# Side-chain variants of a nanobody against the response regulator PleD

The target was the response regulator PleD from Planctomycetia: MTKKVLDVGNCNPDHSSLTRLLKQNFEVDVLRAHGMRDTLDLLKSGDVDLVLVNRVMDRDGASGLEIIQKMKSNPELAAVPVMMITNYEDAQQSAIEAGAEPGFGKSALTLQSTLDKLEPFLEE

The starting binder was a nanobody, numbered sequentially along its chain: QLQLVESGGGLVQAGGSMRLSCAASRNIDKVLMGWHRQAPGKQRELVAKITPLSIYYADSVKGRFTISRDNTKNTVYLQMNSLKVEDTAVYYCAARELSRKKLYWGQGTQVTVSS

All structures and effects described here were predicted by computation, and none was measured in the laboratory.

## Step 1: S54L

Binder residue S54, in CDR2, formed a hydrogen bond with target E101. S54L within the binding region was predicted to disfavor binding, and the starting design remained the parent. The leucine rested against target E101 and P102, while binder L53 lost contact with target P120. Leucine cannot hydrogen-bond to a carboxylate, which may have contributed, although the contacts did not establish the cause.

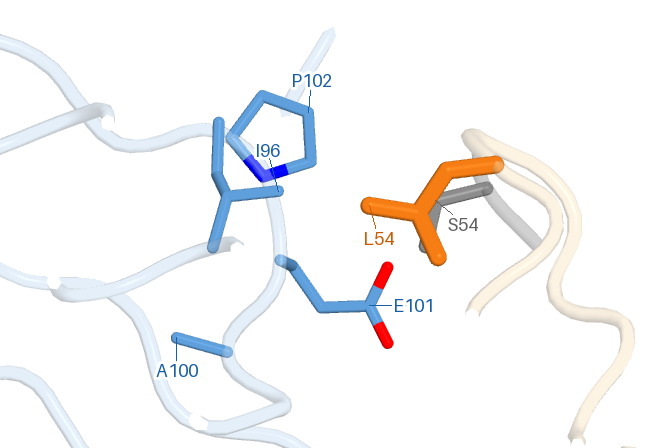
S54L beside target I96, A100, E101 and P102, with the old side chain in gray, the new one in orange and target residues in blue. Throughout, dashed lines are the polar contacts of just the one model drawn; the text goes by what most predictions agree on, which may be fewer bonds.

## Step 2: R96K+L98F

In the binder's CDR3, R96 hydrogen-bonded to the backbone of target V48 and lay against A79 and V80, while the backbone of binder L98 bonded to target K3. Incorporating R96K+L98F was predicted to reduce affinity sharply, and the parent was kept. The variant could not be placed reliably on the target. Lysine may have lacked the reach of arginine, or the phenyl ring may have crowded the loop, but the two effects could not be separated.

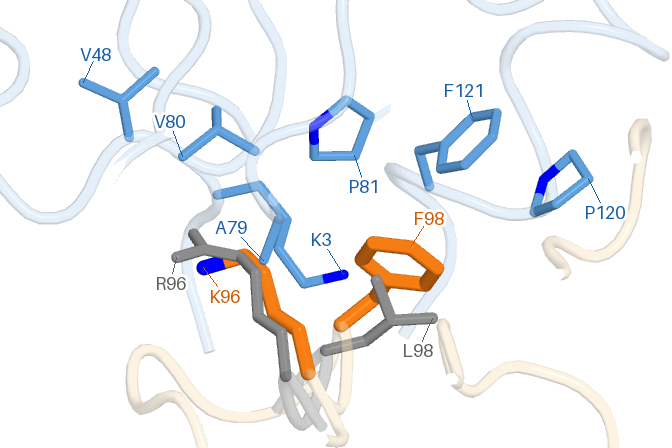
R96K+L98F with target K3, V48, A79, V80, P81 and F121.

## Step 3: Y56L

Y56, in the binder's CDR2, covered target A98 and G99 at the end of a helix. In this binder, Y56L greatly reduced predicted binding and was discarded. No dependable model of the complex emerged. Alanine and glycine leave the backbone exposed, and a flat ring probably suited this surface better than a shorter, branched side chain.

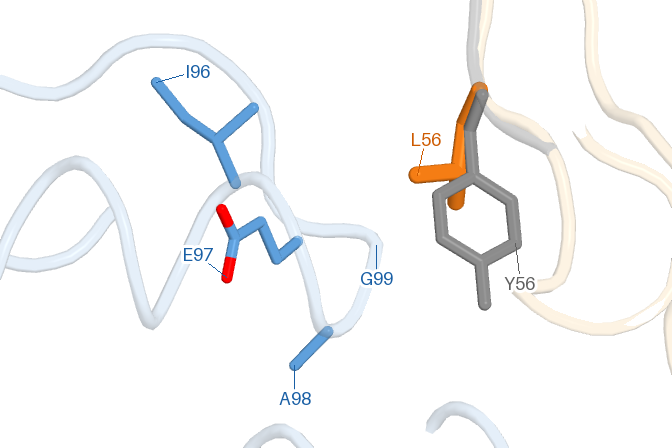
Y56L, laid onto the parent's pose, beside target I96, E97, A98 and G99.

## Step 4: Y56W

The same binder tyrosine, lying over target A98 and G99, was next changed to tryptophan. Y56W was predicted to favor binding to the target, and the variant became the parent. W56 kept both contacts and added a hydrogen bond to the backbone of target E97. Binder K49 also settled against target G99 and was no longer close to the like-charged target K72. The indole plausibly helped by combining a broad aromatic face with an NH donor.

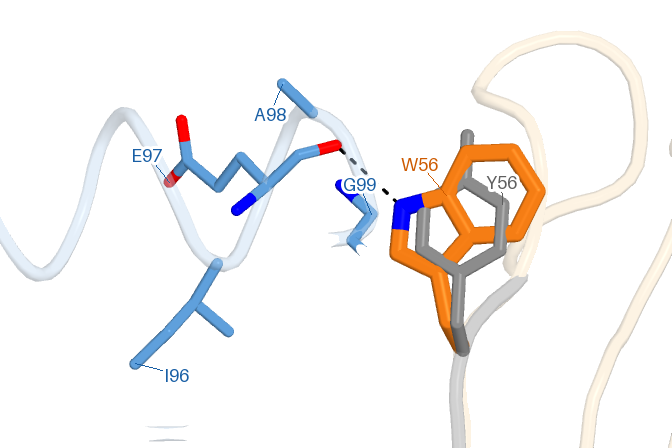
Y56W beside target I96, E97, A98 and G99.

## Step 5: S54Y+R96Y

Tyrosines replaced binder S54, which bonded to target E101, and binder R96, which engaged target V48, A79 and V80. Incorporating S54Y+R96Y lowered the computed affinity, so neither mutation was retained.

Y54 touched target I96, E101 and P102 and bonded to the A100 backbone. Binder Y96 still met target A79 and V80 but made no bond to V48. Among other shifts, binder L32 and H36 parted from target P81 and P75, respectively, and binder K49 again approached target K72. These changes apparently outweighed the added contacts, though neither mutation could be blamed alone.

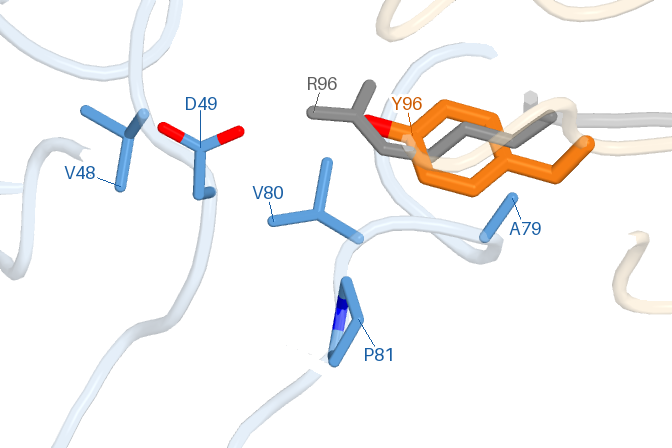
R96Y with target V48, D49, A79, V80 and P81.

## Step 6: L32I+S54V

Binder L32, in CDR1, touched target P81 and F121, and binder S54 bonded to target E101. In this binder, L32I+S54V left predicted binding about the same, and the parent stood. I32 kept only the P81 contact, V54 leaned on target P102, and binder L53 lost target P120. The serine's hydrogen bond therefore seemed dispensable here, unless one mutation offset the other. Similar losses had accompanied S54L, so contacts alone did not explain the differing outcomes.

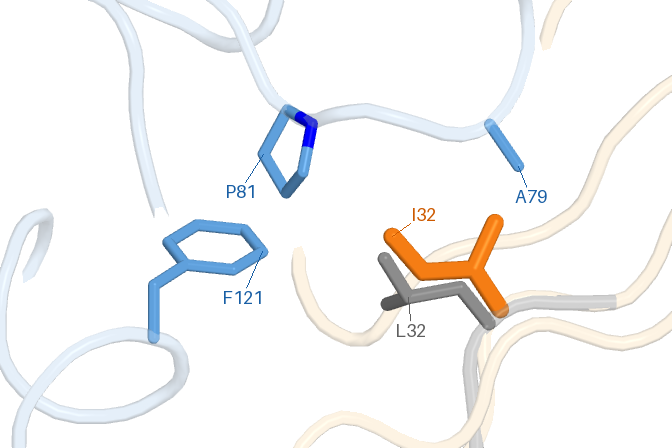
L32I near target A79, P81 and F121.

## Step 7: T51V

T51, in the binder's CDR2, sat against target E101 and hydrogen-bonded to it. T51V within the binding region was predicted to disfavor binding strongly and was not carried forward. The binder's position on the target became uncertain. Valine is nearly the same shape as threonine but has a methyl in place of the hydroxyl, which suggested that the hydrogen bond mattered more than the packing.

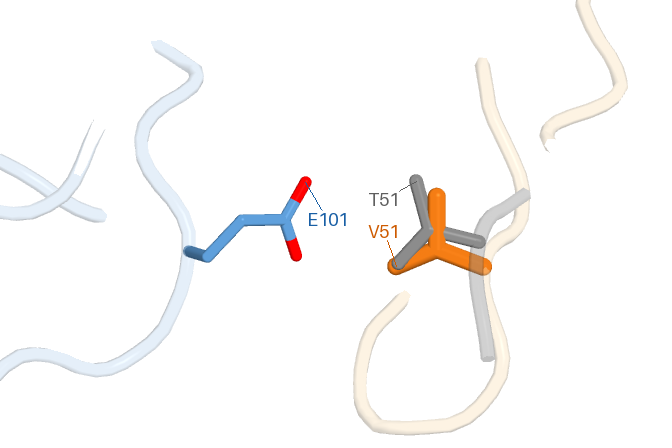
T51V beside target E101.

## Step 8: T51Y+S54E

Binder T51 and S54 both formed hydrogen bonds with target E101. Incorporating T51Y+S54E was predicted to reduce affinity severely, leaving the parent in place. There was no trustworthy structure from which to read new contacts. Tyrosine probably held its hydroxyl too far out to substitute for threonine, and glutamate would have brought a negative charge near E101. Either could have been responsible.

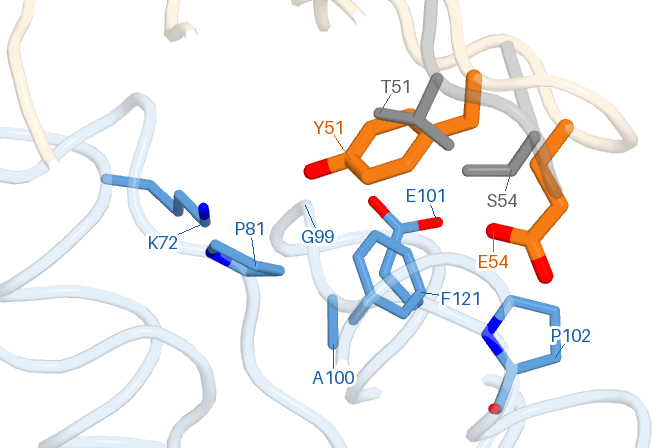
T51Y+S54E, laid onto the parent's pose, with target K72, G99, A100, E101 and P102.

## Step 9: K49Q+L103N

Binder K49, in CDR2, formed a salt bridge with target E101 and both touched and bonded to the G99 backbone. Binder L103, in CDR3, rested on target E76. In this binder, K49Q+L103N boosted predicted binding, and both mutations passed into the new parent.

Q49 now hydrogen-bonded to the backbone of target A78, and N103 to that of target E76. A neutral amide may have suited a site near target K72 better than a positive charge, even at the cost of a salt bridge. This step alone could not apportion the gain.

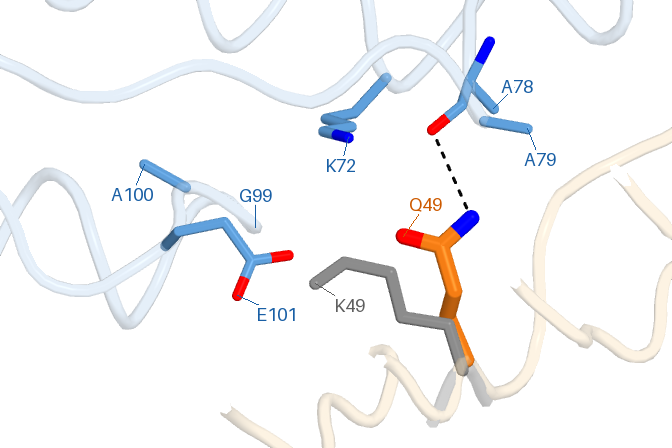
K49Q among target K72, A78, A79, G99 and E101.

## Step 10: K101R

K101, in the binder's CDR3, formed salt bridges with target D47 and D49 and bonded to the D47 backbone. K101R was predicted to favor binding to the target and was adopted into the parent. Arginine preserved these interactions, added a hydrogen bond to the backbone of target T2 and lay against target K4. Its guanidinium group, with donors pointing in several directions, probably let it engage the acidic loop and the target's N-terminus together.

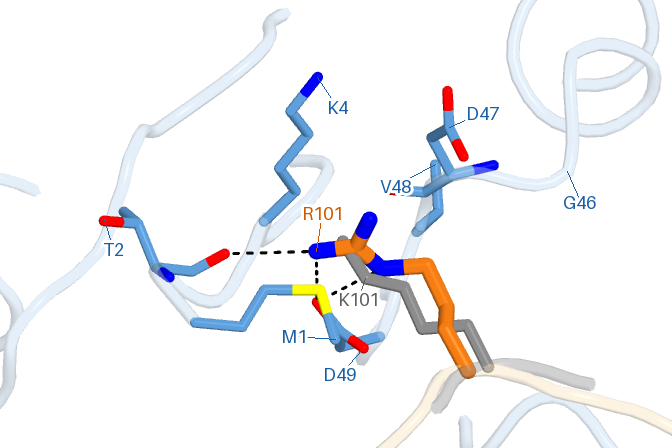
K101R with target T2, K4, D47 and D49.

## Step 11: N103L

In the current parent, binder N103 only grazed target E76 and A79. Incorporating N103L, which restored the starting residue, did not appreciably alter predicted affinity, and asparagine was kept. The leucine settled on target E76, and binder L32 gained a contact with target A79. Since either residue served at this position, the gain in step 9 more likely came from K49Q.

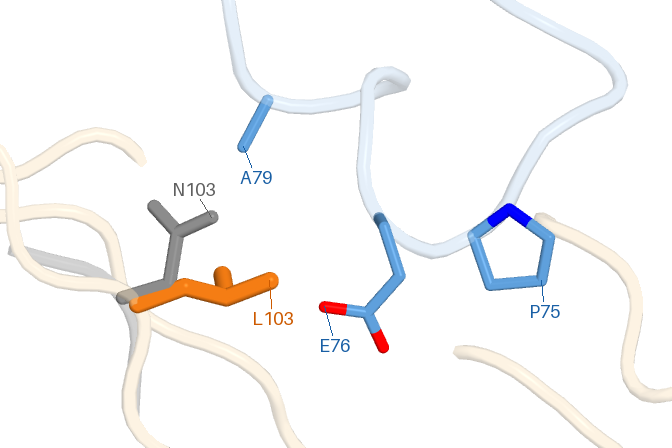
N103L near target P75, E76 and A79.

## Step 12: L98Y

Binder L98 bonded through its backbone to target K3 and touched target F121. In this binder, L98Y reduced modelled binding and was set aside. The tyrosine kept both interactions and reached target P81, while binder L32 shifted from P81 to target A79. The larger ring may have displaced its neighbor, a reading compatible with the earlier variant containing L98F.

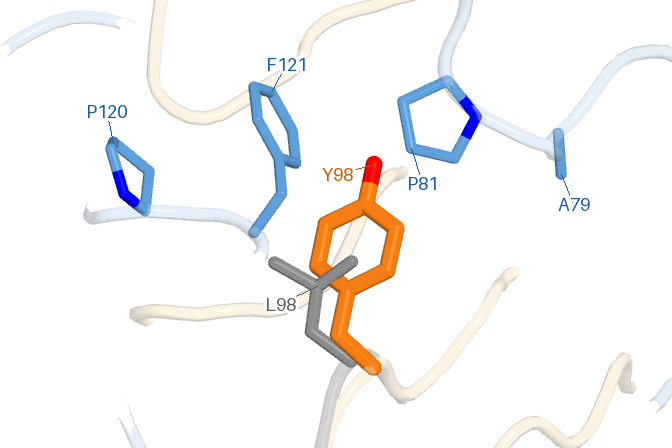
L98Y with target A79, P81, P120 and F121.

## Step 13: S54R

Binder S54 still made its hydrogen bond to target E101. S54R within the binding region had a roughly neutral influence on predicted binding, so serine remained. The arginine formed a salt bridge with E101, bonded to the backbone of target G99 and A100, and extended to P102. It also came close to target K72. Charge repulsion and the cost of ordering a long side chain may have cancelled the benefit of the extra contacts.

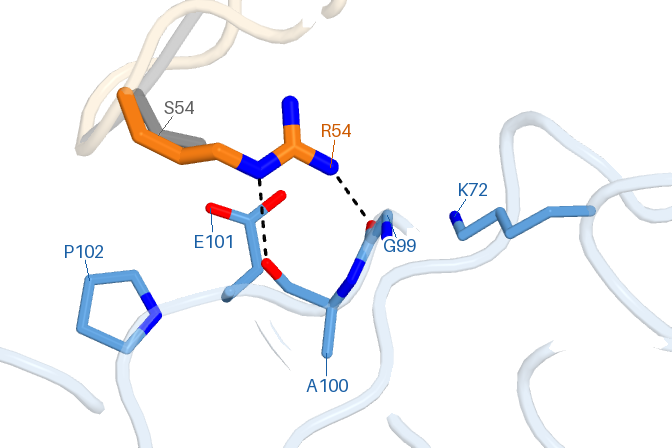
S54R among target K72, G99, A100, E101 and P102.

## Step 14: L53K

L53, in the binder's CDR2, nestled among target P102, K117, P120 and F121. Incorporating L53K was predicted to reduce affinity, and leucine was retained. The lysine bonded to the backbone of target D116 and kept the other contacts except P102. A charged group was probably a poor match for this largely nonpolar patch, especially beside target K117.

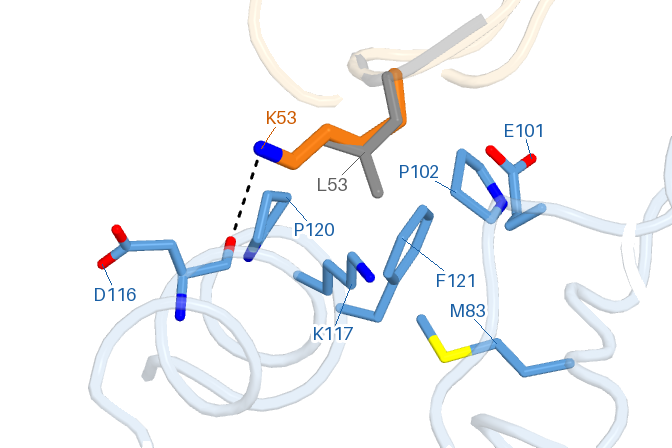
L53K with target P102, D116, K117, P120 and F121.

## Step 15: R101Y

Binder R101 paired with target D47 and D49 and also reached T2 and K4. In this binder, R101Y greatly reduced computed binding, and the parent was unchanged. The tyrosine lay along target G46 to D49 and hydrogen-bonded to D49, but the salt bridges and N-terminal contacts disappeared. Because lysine and arginine had both been accommodated, positive charge appeared to be the main requirement.

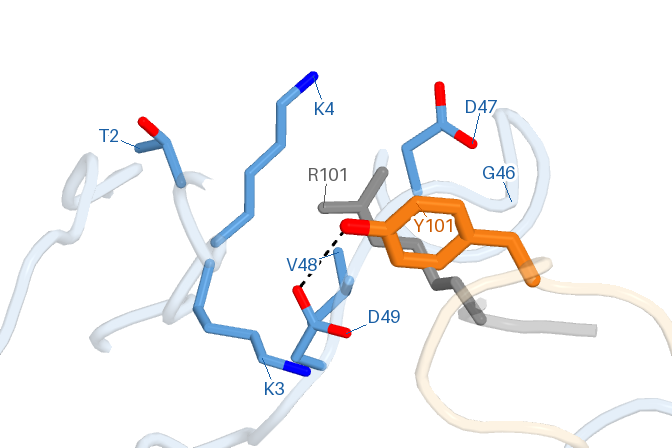
R101Y beside target T2, K4, G46, D47, V48 and D49.

## Step 16: R96Y

Binder R96, which bonded to the backbone of target V48 and lay across A79 and V80, was now mutated alone. R96Y was predicted to disfavor binding strongly and was not adopted. The tyrosine retained only the A79 contact, and binder L98 lost its backbone bond to target K3. Arginine therefore seemed both to grip the target and to hold CDR3 in position, consistent with the declines in both double mutants that replaced it.

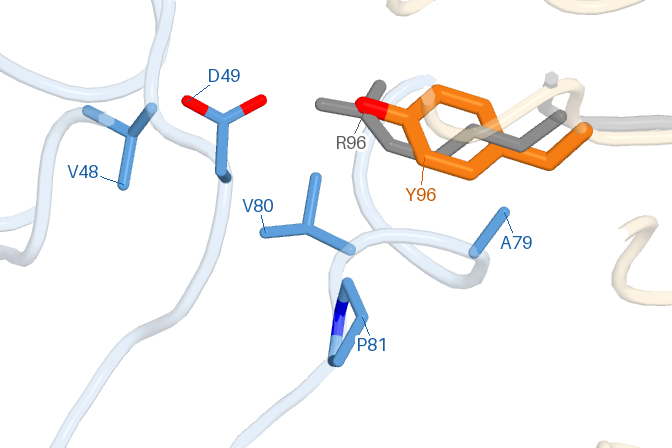
R96Y alongside target V48, D49, A79, V80 and P81.

## The design carrying K49Q+Y56W+K101R+L103N

The best design arose in step 10 and was predicted to bind far better than the start, with a confidently modelled interface. Its sequence was: QLQLVESGGGLVQAGGSMRLSCAASRNIDKVLMGWHRQAPGKQRELVAQITPLSIWYADSVKGRFTISRDNTKNTVYLQMNSLKVEDTAVYYCAARELSRRKNYWGQGTQVTVSS

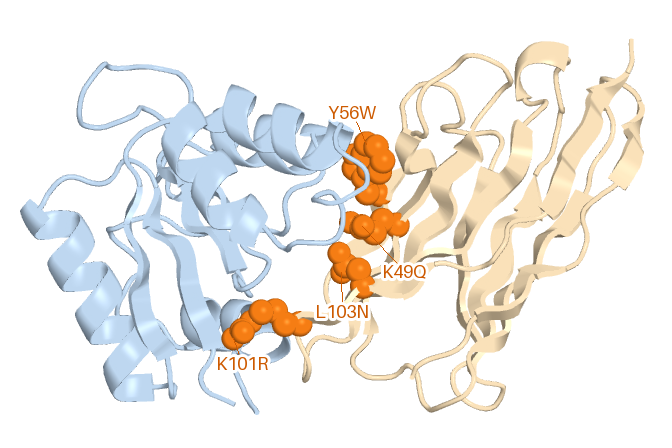
The final complex, with the target in pale blue, the binder in pale orange and the side chains that differ from the start as orange spheres.

## What the predictions favored against this target

In the binder's CDR3, the predictions favored two arginines. R96 reached the backbone of target V48, and R101 met the acidic target pair D47 and D49, where lysine served less well. Leucine was preferred to tyrosine at binder position 98, whereas position 103 accepted leucine or asparagine.

In CDR2, they favored the small hydroxyl-bearing T51 against target E101, the nonpolar L53 in the patch around target P120 and F121, and an aromatic ring at position 56, preferably tryptophan, over target A98 and G99. Neutral glutamine appeared preferable to lysine at binder position 49, on indirect evidence. Serine sufficed at position 54, where no variant with a larger residue brought a gain.

The changes to avoid, by these predictions, were replacing either CDR3 arginine with tyrosine, removing the hydroxyl at binder position 51 or the ring at 56, and placing lysine at 53 or leucine at 54.